The target is the mobilisation protein MobC from Bacteroidota.

Target sequence: MEKTEENRNKWLHIRLTTTESELIRRKVQRTTCRKISDYARKIILSEPITVNYRNESLDLLMSTLIELRRELSAIGNNFNQAVKRLQTLSQISEYSSWLTEYEQDKKAVLKMIETIQLEISKAAKTWLQ

Starting binder: MKKIIKIMKKILEVADELKTQTKRVKFSPRSNKEQKQLQKNFKKLKELIGELIKELEKERKKN

Modelled complex:
Amino acid sequence: MEKTEENRNKWLHIRLTTTESELIRRKVQRTTCRKISDYARKIILSEPITVNYRNESLDLLMSTLIELRRELSAIGNNFNQAVKRLQTLSQISEYSSWLTEYEQDKKAVLKMIETIQLEISKAAKTWLQ
Amino acid sequence: MKKIIKIMKKILEVADELKTQTKRVKFSPRSNKEQKQLQKNFKKLKELIGELIKELEKERKKN
Repeated sequence: MEKTEENRNKWLHIRLTTTESELIRRKVQRTTCRKISDYARKIILSEPITVNYRNESLDLLMSTLIELRRELSAIGNNFNQAVKRLQTLSQISEYSSWLTEYEQDKKAVLKMIETIQLEISKAAKTWLQ
Repeated sequence: MKKIIKIMKKILEVADELKTQTKRVKFSPRSNKEQKQLQKNFKKLKELIGELIKELEKERKKN
């Protein structure tokens, strides 16, 4: 590994099918990498650094937490918007649509909370060792 | 390490409270107080998860 270059100013170009591009995006989304290029570079270099990272479970935990935090923000916002819409309903016909959305959002919030509790509990068991 | 465990315990506490609040939220024209408390706990949980991520990143750098 060359340690003397501070700026990344060289390019590698790879042609991808639509399916390959979507698969790579999904893989990047599950990691702490914010850019596809960062993820791709680590994979291509076959980093012995990845083998030297004894915290592979730590990396997985961090990428899981980043995704959960992002989803928590989205679900919480949707739930908040649904609750606020209740105050603006003017017709009984709007209530049925609101109720369907509200129940879906409530279920999503509860599911996300349970997922967070499970992941934190698993991580806590790891750190006790 | 102790800080990471402390944050995890806080996350579990806020998650339990948020779960209870979410189950109890009722259709009511006067539930503004419950709504505000719910949003406070959403924000607090999100912040605690962010703090945990930062502390885990510090632990990775030590290795």

Every structure and every verdict on binding here comes from prediction, and none has been measured.

## Mutant F42M

Is F42M predicted to bind worse than the starting design, our first template? No, the two are about equivalent. In the binder's second helix, F42 lies against the target's L72, G76 and V109. Methionine loses L72 but keeps the others, so a flexible hydrophobic chain seems an adequate stand-in for the ring. The template stays as it is.

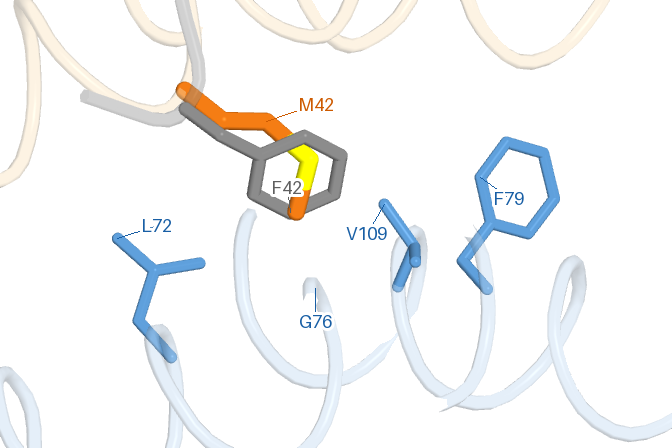
F42M beside target L72, G76, F79 and V109, with the old side chain gray, the new one orange and target residues blue. Dashes in these pictures mark polar contacts in a single prediction; the text counts only contacts that most of the models share.

## Mutant I4K

Would dropping I4K mean missing a better predicted binder? No, it comes out about the same. Position 4, in the first helix, only grazes target W127 as either isoleucine or lysine, which may be why a charge is tolerated. Binder M1 loses its contact with W127 at no evident cost.

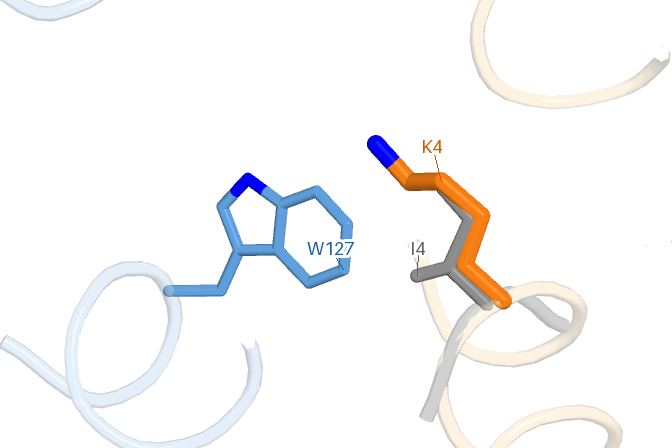
I4K with target W127.

## Mutant Q39F

How does Q39F rate as a change to predicted binding? It is beneficial. Q39, in the second helix, touches target N80, whereas phenylalanine also reaches F79 and V83. Binder F27 and F42 gain contact with F79 too, and the backbone of binder P29 forms a hydrogen bond to target Q87, although binder K46 loses its bond to target S73. The ring probably helps by completing a hydrophobic cluster around F79. This mutant becomes the template.

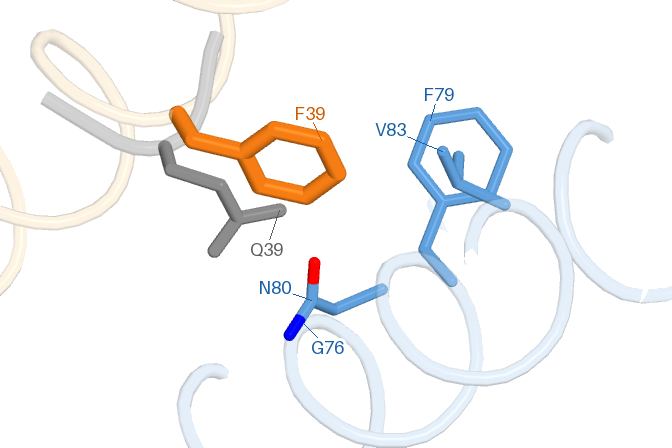
Q39F with target G76, F79, N80 and V83.

## Mutant T22S

Is T22S expected to bind worse than the new template? Yes, far worse. T22, in the first helix, rests against target F79, V109 and L110. Serine, which lacks threonine's methyl group, keeps only L110, and binder F27 and F42 both lose F79. That small piece of nonpolar surface appears to help hold the cluster together.

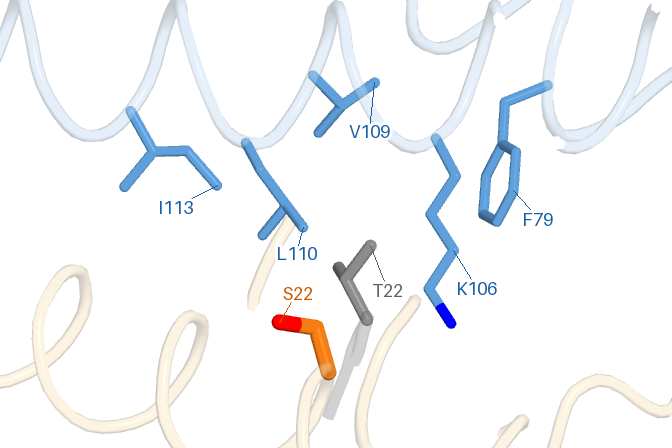
T22S with target F79, K106, V109, L110 and I113.

## Mutant R60K

Would setting R60K aside cost us a stronger binder? No, predicted binding is much the same. Near the end of the second helix, R60 forms a salt bridge with target D59 and leans on target L58 and M62. Lysine gives up those nonpolar contacts but keeps the bridge, suggesting that either positive side chain will serve.

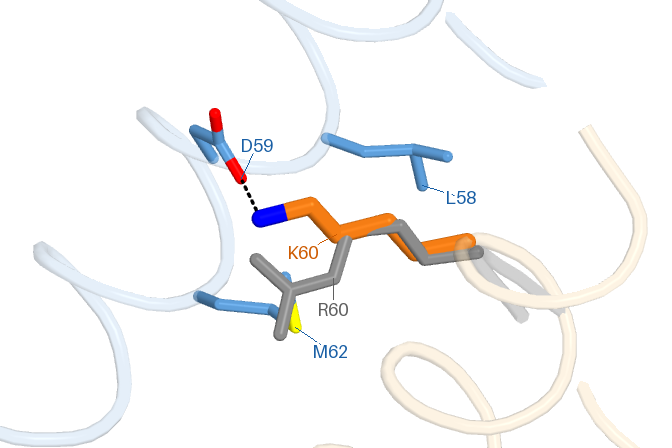
R60K with target L58, D59 and M62.

## Mutant I4T/K23L/R60I

What does I4T/K23L/R60I do for predicted binding? It harms it, and the binder settles in a different pose. Position 4 moves from target W127 to L61, and position 23 loses target L110 without finding a steady partner. Isoleucine at 60 cannot form the salt bridge to target D59 and lies by E119 and W127 instead. Losing the bridge may contribute, but the substitutions cannot be judged separately.

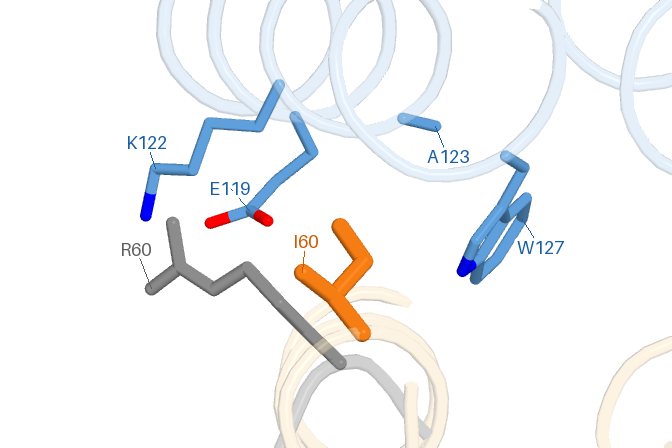
R60I with target E119, K122, A123 and W127, the old binder laid onto the new pose.

## Mutant A15S

Does A15S bind worse in the prediction? No, it is equivalent. A15, in the first helix, sits against target Q117. Serine keeps that contact and adds a hydrogen bond. The bond brings no clear gain, perhaps because it only replaces bonds both groups would otherwise make with water.

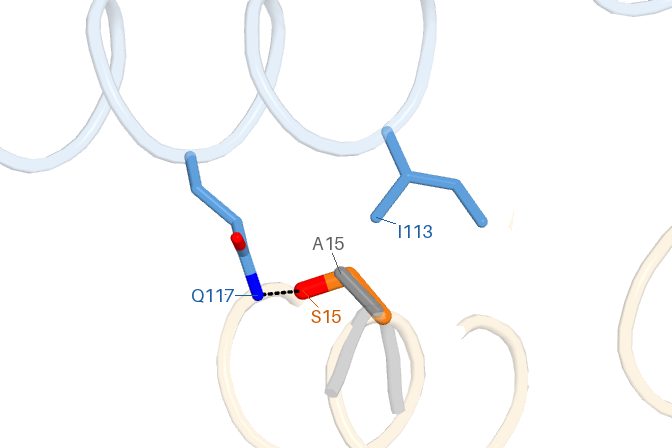
A15S with target I113 and Q117.

## Mutant T22Q

If we skip T22Q, do we miss an improvement? No, predicted binding declines steeply. Glutamine keeps target L110 but trades F79 and V109 for K106, and neighbouring binder K23 loses L110. The chain is longer than threonine's, but its polar amide is probably a poor match for the hydrophobic patch.

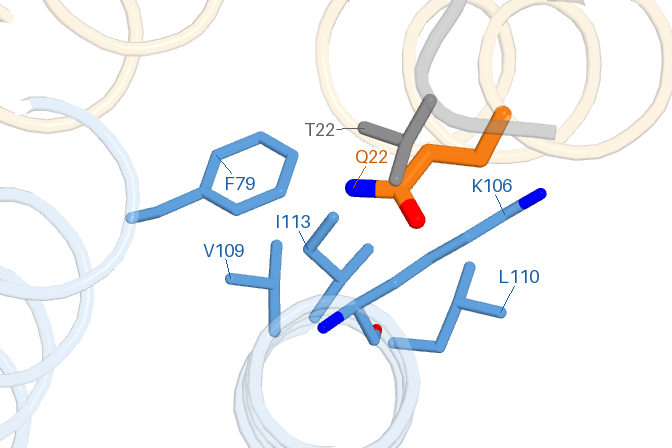
T22Q with target F79, K106, V109, L110 and I113.

## Mutant A15T/D16H/V25Y

How should we rate A15T/D16H/V25Y? It is predicted to be very harmful. T15 adds contact with target I116 and a hydrogen bond to Q117, while position 16 skims Q117 before and after. In the binder's loop, tyrosine at 25 lies against target V83 and Y102, where valine only brushed Y102.

Elsewhere, however, binder K19 loses its hydrogen bond to Q117, and loop residues F27 and P29 lose target F79 and L86. The larger side chains may displace their neighbours, though none can be singled out.

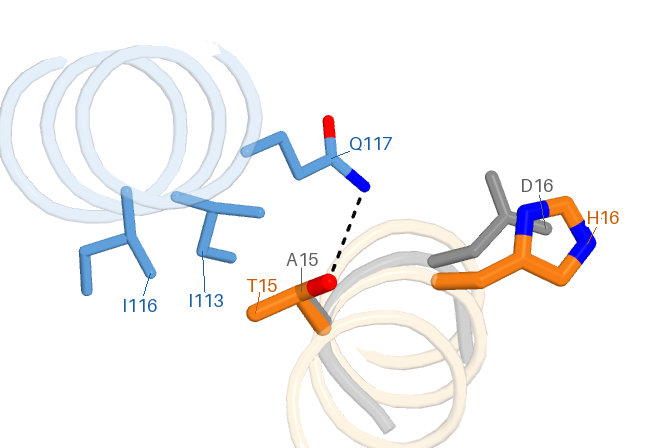
A15T and D16H with target I113, I116 and Q117.

## Mutant T22E

Is T22E a worse predicted binder than the template? Yes, by a wide margin. The mutant cannot be placed reliably on the target, so there are no new contacts to read. Burying a negative charge where threonine meets target F79, V109 and L110 would be costly, which is a plausible cause.

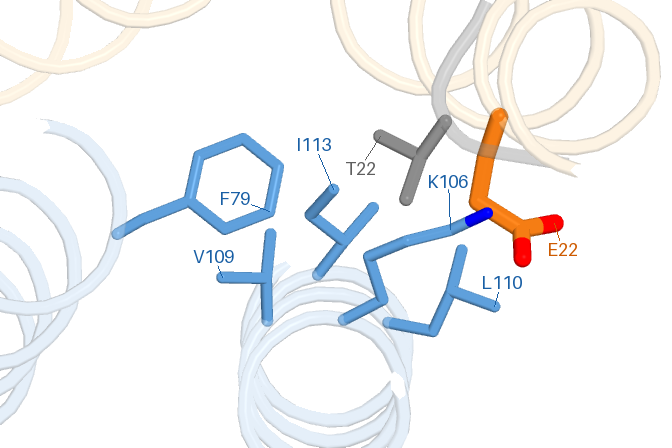
T22E with target F79, K106, V109, L110 and I113.

## Mutant S28R/L45H/E57S

Would leaving out S28R/L45H/E57S forfeit a better binder? No, predicted binding falls sharply. Positions 28 and 57 remain on the fringe, near target L86 and M62 respectively. In the second helix, L45 touches target L72, whereas histidine meets I116 instead. Binder T22 also loses target F79 and V109. A polar ring among hydrophobic residues is the natural suspect, but L45H is not tested alone.

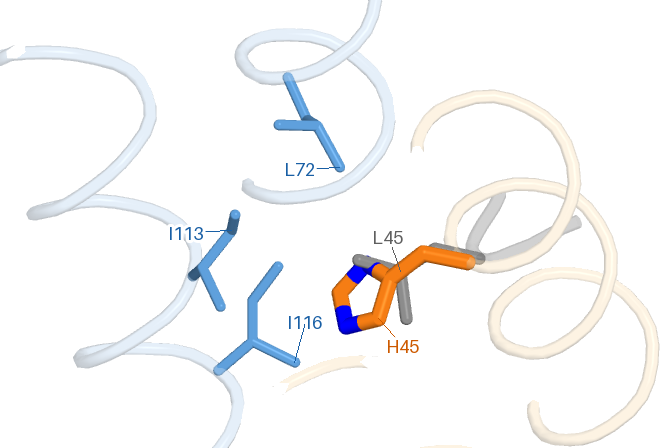
L45H with target L72, I113 and I116.

## Mutant I5M

Does I5M count as a help or a harm? It is most likely neutral for predicted binding. Isoleucine and methionine, both hydrophobic, each touch target L128 from the start of the first helix. The backbone hydrogen bond from binder P29 to target Q87 disappears without an apparent penalty.

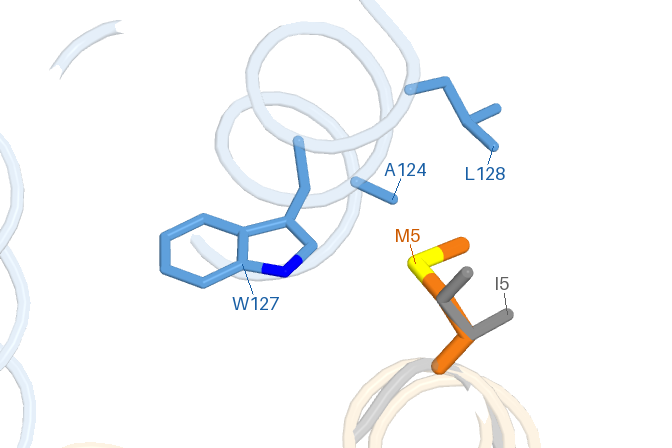
I5M with target A124, W127 and L128.

## Mutant A15V/F42Y/E57K

Is A15V/F42Y/E57K modelled as a weaker binder? Yes, it is weaker. V15 adds target I113 to its contact with Q117, and K57 lies closer against target M62 than glutamate does. Tyrosine at 42 keeps target L72 and V109 but loses G76 and F79, while binder L18 loses target I113 and T22 loses V109. The valine's bulk or the tyrosine's hydroxyl could be disturbing the central packing, and this mutant cannot tell us which.

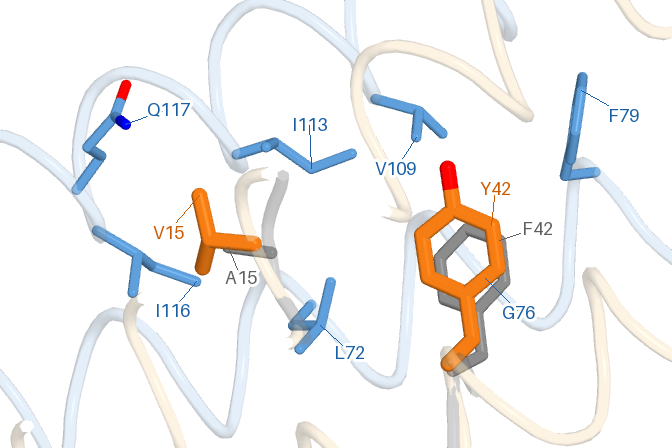
F42Y and A15V with target L72, G76, F79, V109, I113, I116 and Q117.

## Mutant I5K/T22L/F39N

Would discarding I5K/T22L/F39N mean missing a better binder? Yes, it is predicted to bind better, and it becomes the template. K5 still touches target L128. L22 meets target F79, V109 and L110 as threonine does, but with a larger, wholly nonpolar side chain. N39 gives up the ring's contacts with target F79 and V83 and forms a hydrogen bond to N80.

Nearby, binder Q35 gains a bond to the backbone of N80 and binder K19 reaches target L110 and E114, while binder L38 and F42 lose F79. Leucine may fill the hydrophobic patch well enough to make the ring at 39 dispensable, but the gain belongs to the substitutions as a set.

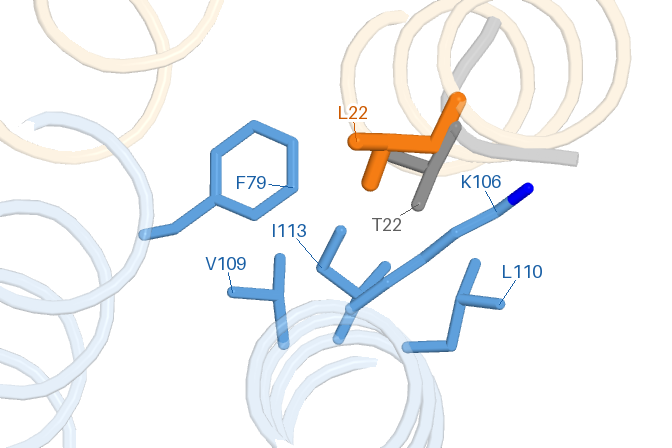
T22L with target F79, K106, V109, L110 and I113.

## Mutant R60K on the new template

How does R60K rate in this setting? Its predicted effect is again neutral. Arginine and lysine both lie against target D59 and form a salt bridge with it, so the charge seems to matter more than the group that carries it.

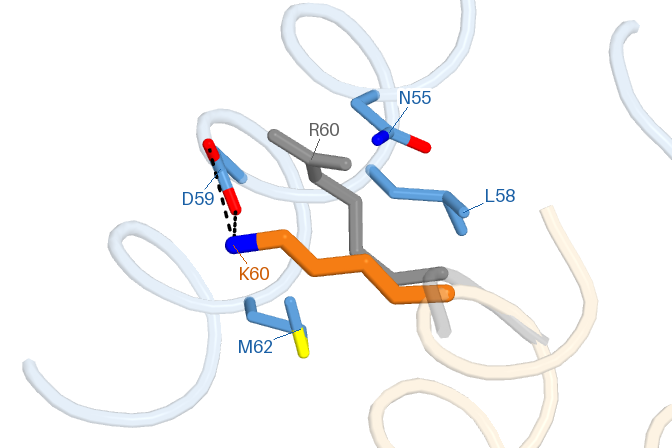
R60K with target N55, L58, D59 and M62.

## Mutant I53T

Is I53T expected to bind worse? No, about equally well. I53, in the second helix, touches target L65 and I66, and threonine keeps only I66. Binder L38 meanwhile regains target F79. Threonine shares isoleucine's branched shape, which may preserve enough of the fit.

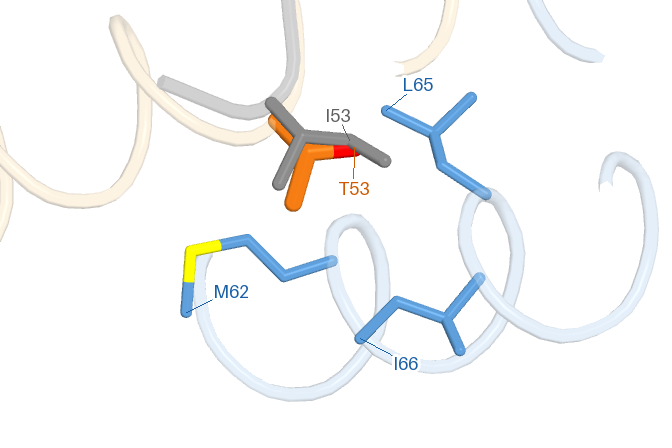
I53T with target M62, L65 and I66.

## Mutant L22A

Would passing over L22A lose us anything? No, predicted binding declines. Leucine sits firmly against target F79, V109 and L110, whereas alanine only skims K106, V109 and L110. Binder Q35 also loses its bond to the backbone of target N80. Since only position 22 changes, this supports the idea that it needs hydrophobic bulk.

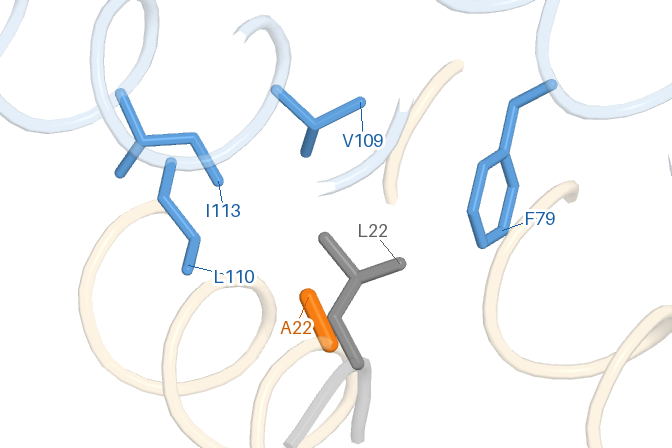
L22A with target F79, V109, L110 and I113.

## Mutant Q35K/L38V/L56V

What is the verdict on Q35K/L38V/L56V, all in the second helix? Predicted binding is essentially unchanged. K35 loses glutamine's hydrogen bonds to target N80 but keeps V83, and position 38 only brushes target F79 either way. V56 retains target L61 and M62 while losing L58. Binder N32 gains a hydrogen bond to target Q87 and F42 regains F79, which may offset the losses.

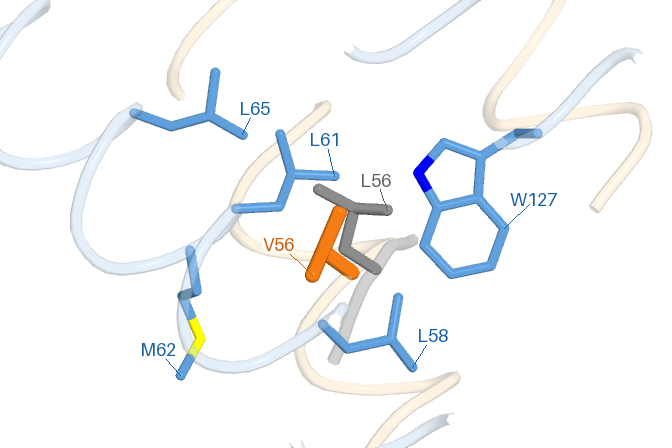
L56V with target L58, L61, M62, L65 and W127.

## What the target asks of a binder

The best design overall is the I5K/T22L/F39N mutant, which differs from the start by I5K/T22L/Q39N. It is predicted to bind better than the starting design, with a confidently modelled interface.

Final binder: MKKIKKIMKKILEVADELKTQLKRVKFSPRSNKEQKQLNKNFKKLKELIGELIKELEKERKKN

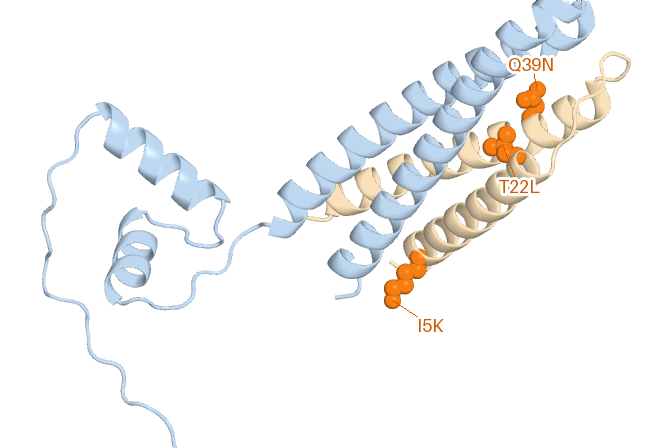
The whole final complex, with the target pale blue, the binder pale orange and side chains that differ from the start as orange spheres.

The predictions favor a long hydrophobic face shared by both binder helices. Its most clearly sensitive point is position 22, where the target's F79, V109 and L110 suit a nonpolar side chain such as leucine. Serine, glutamine and glutamate fall far below threonine there, and alanine falls below leucine.

Around it, the final model has binder F27 against target F79, V83 and Y102, with F42 and L45 against L72. Methionine also serves at 42. Binder M8, I11, L12 and L18 cover the target helix from I113 to A124, while I49, L52, I53 and L56 cover the stretch from L58 to R69, though most of these are never varied.

Among the other positions, the predictions favor keeping 15 small, K19 bonded to target Q117, and a positive charge at 60 for target D59. Position 39 works as phenylalanine alongside T22, or as asparagine bonded to target N80 alongside L22. Positions 4 and 5 accept lysine, and 53 accepts threonine.

Larger residues at 15, tyrosine at 42 and histidine at 45 call for caution, although each appears only in combination with other substitutions. Above all, the predictions disfavor new contacts that come at the expense of the hydrophobic packing around target F79 and V109.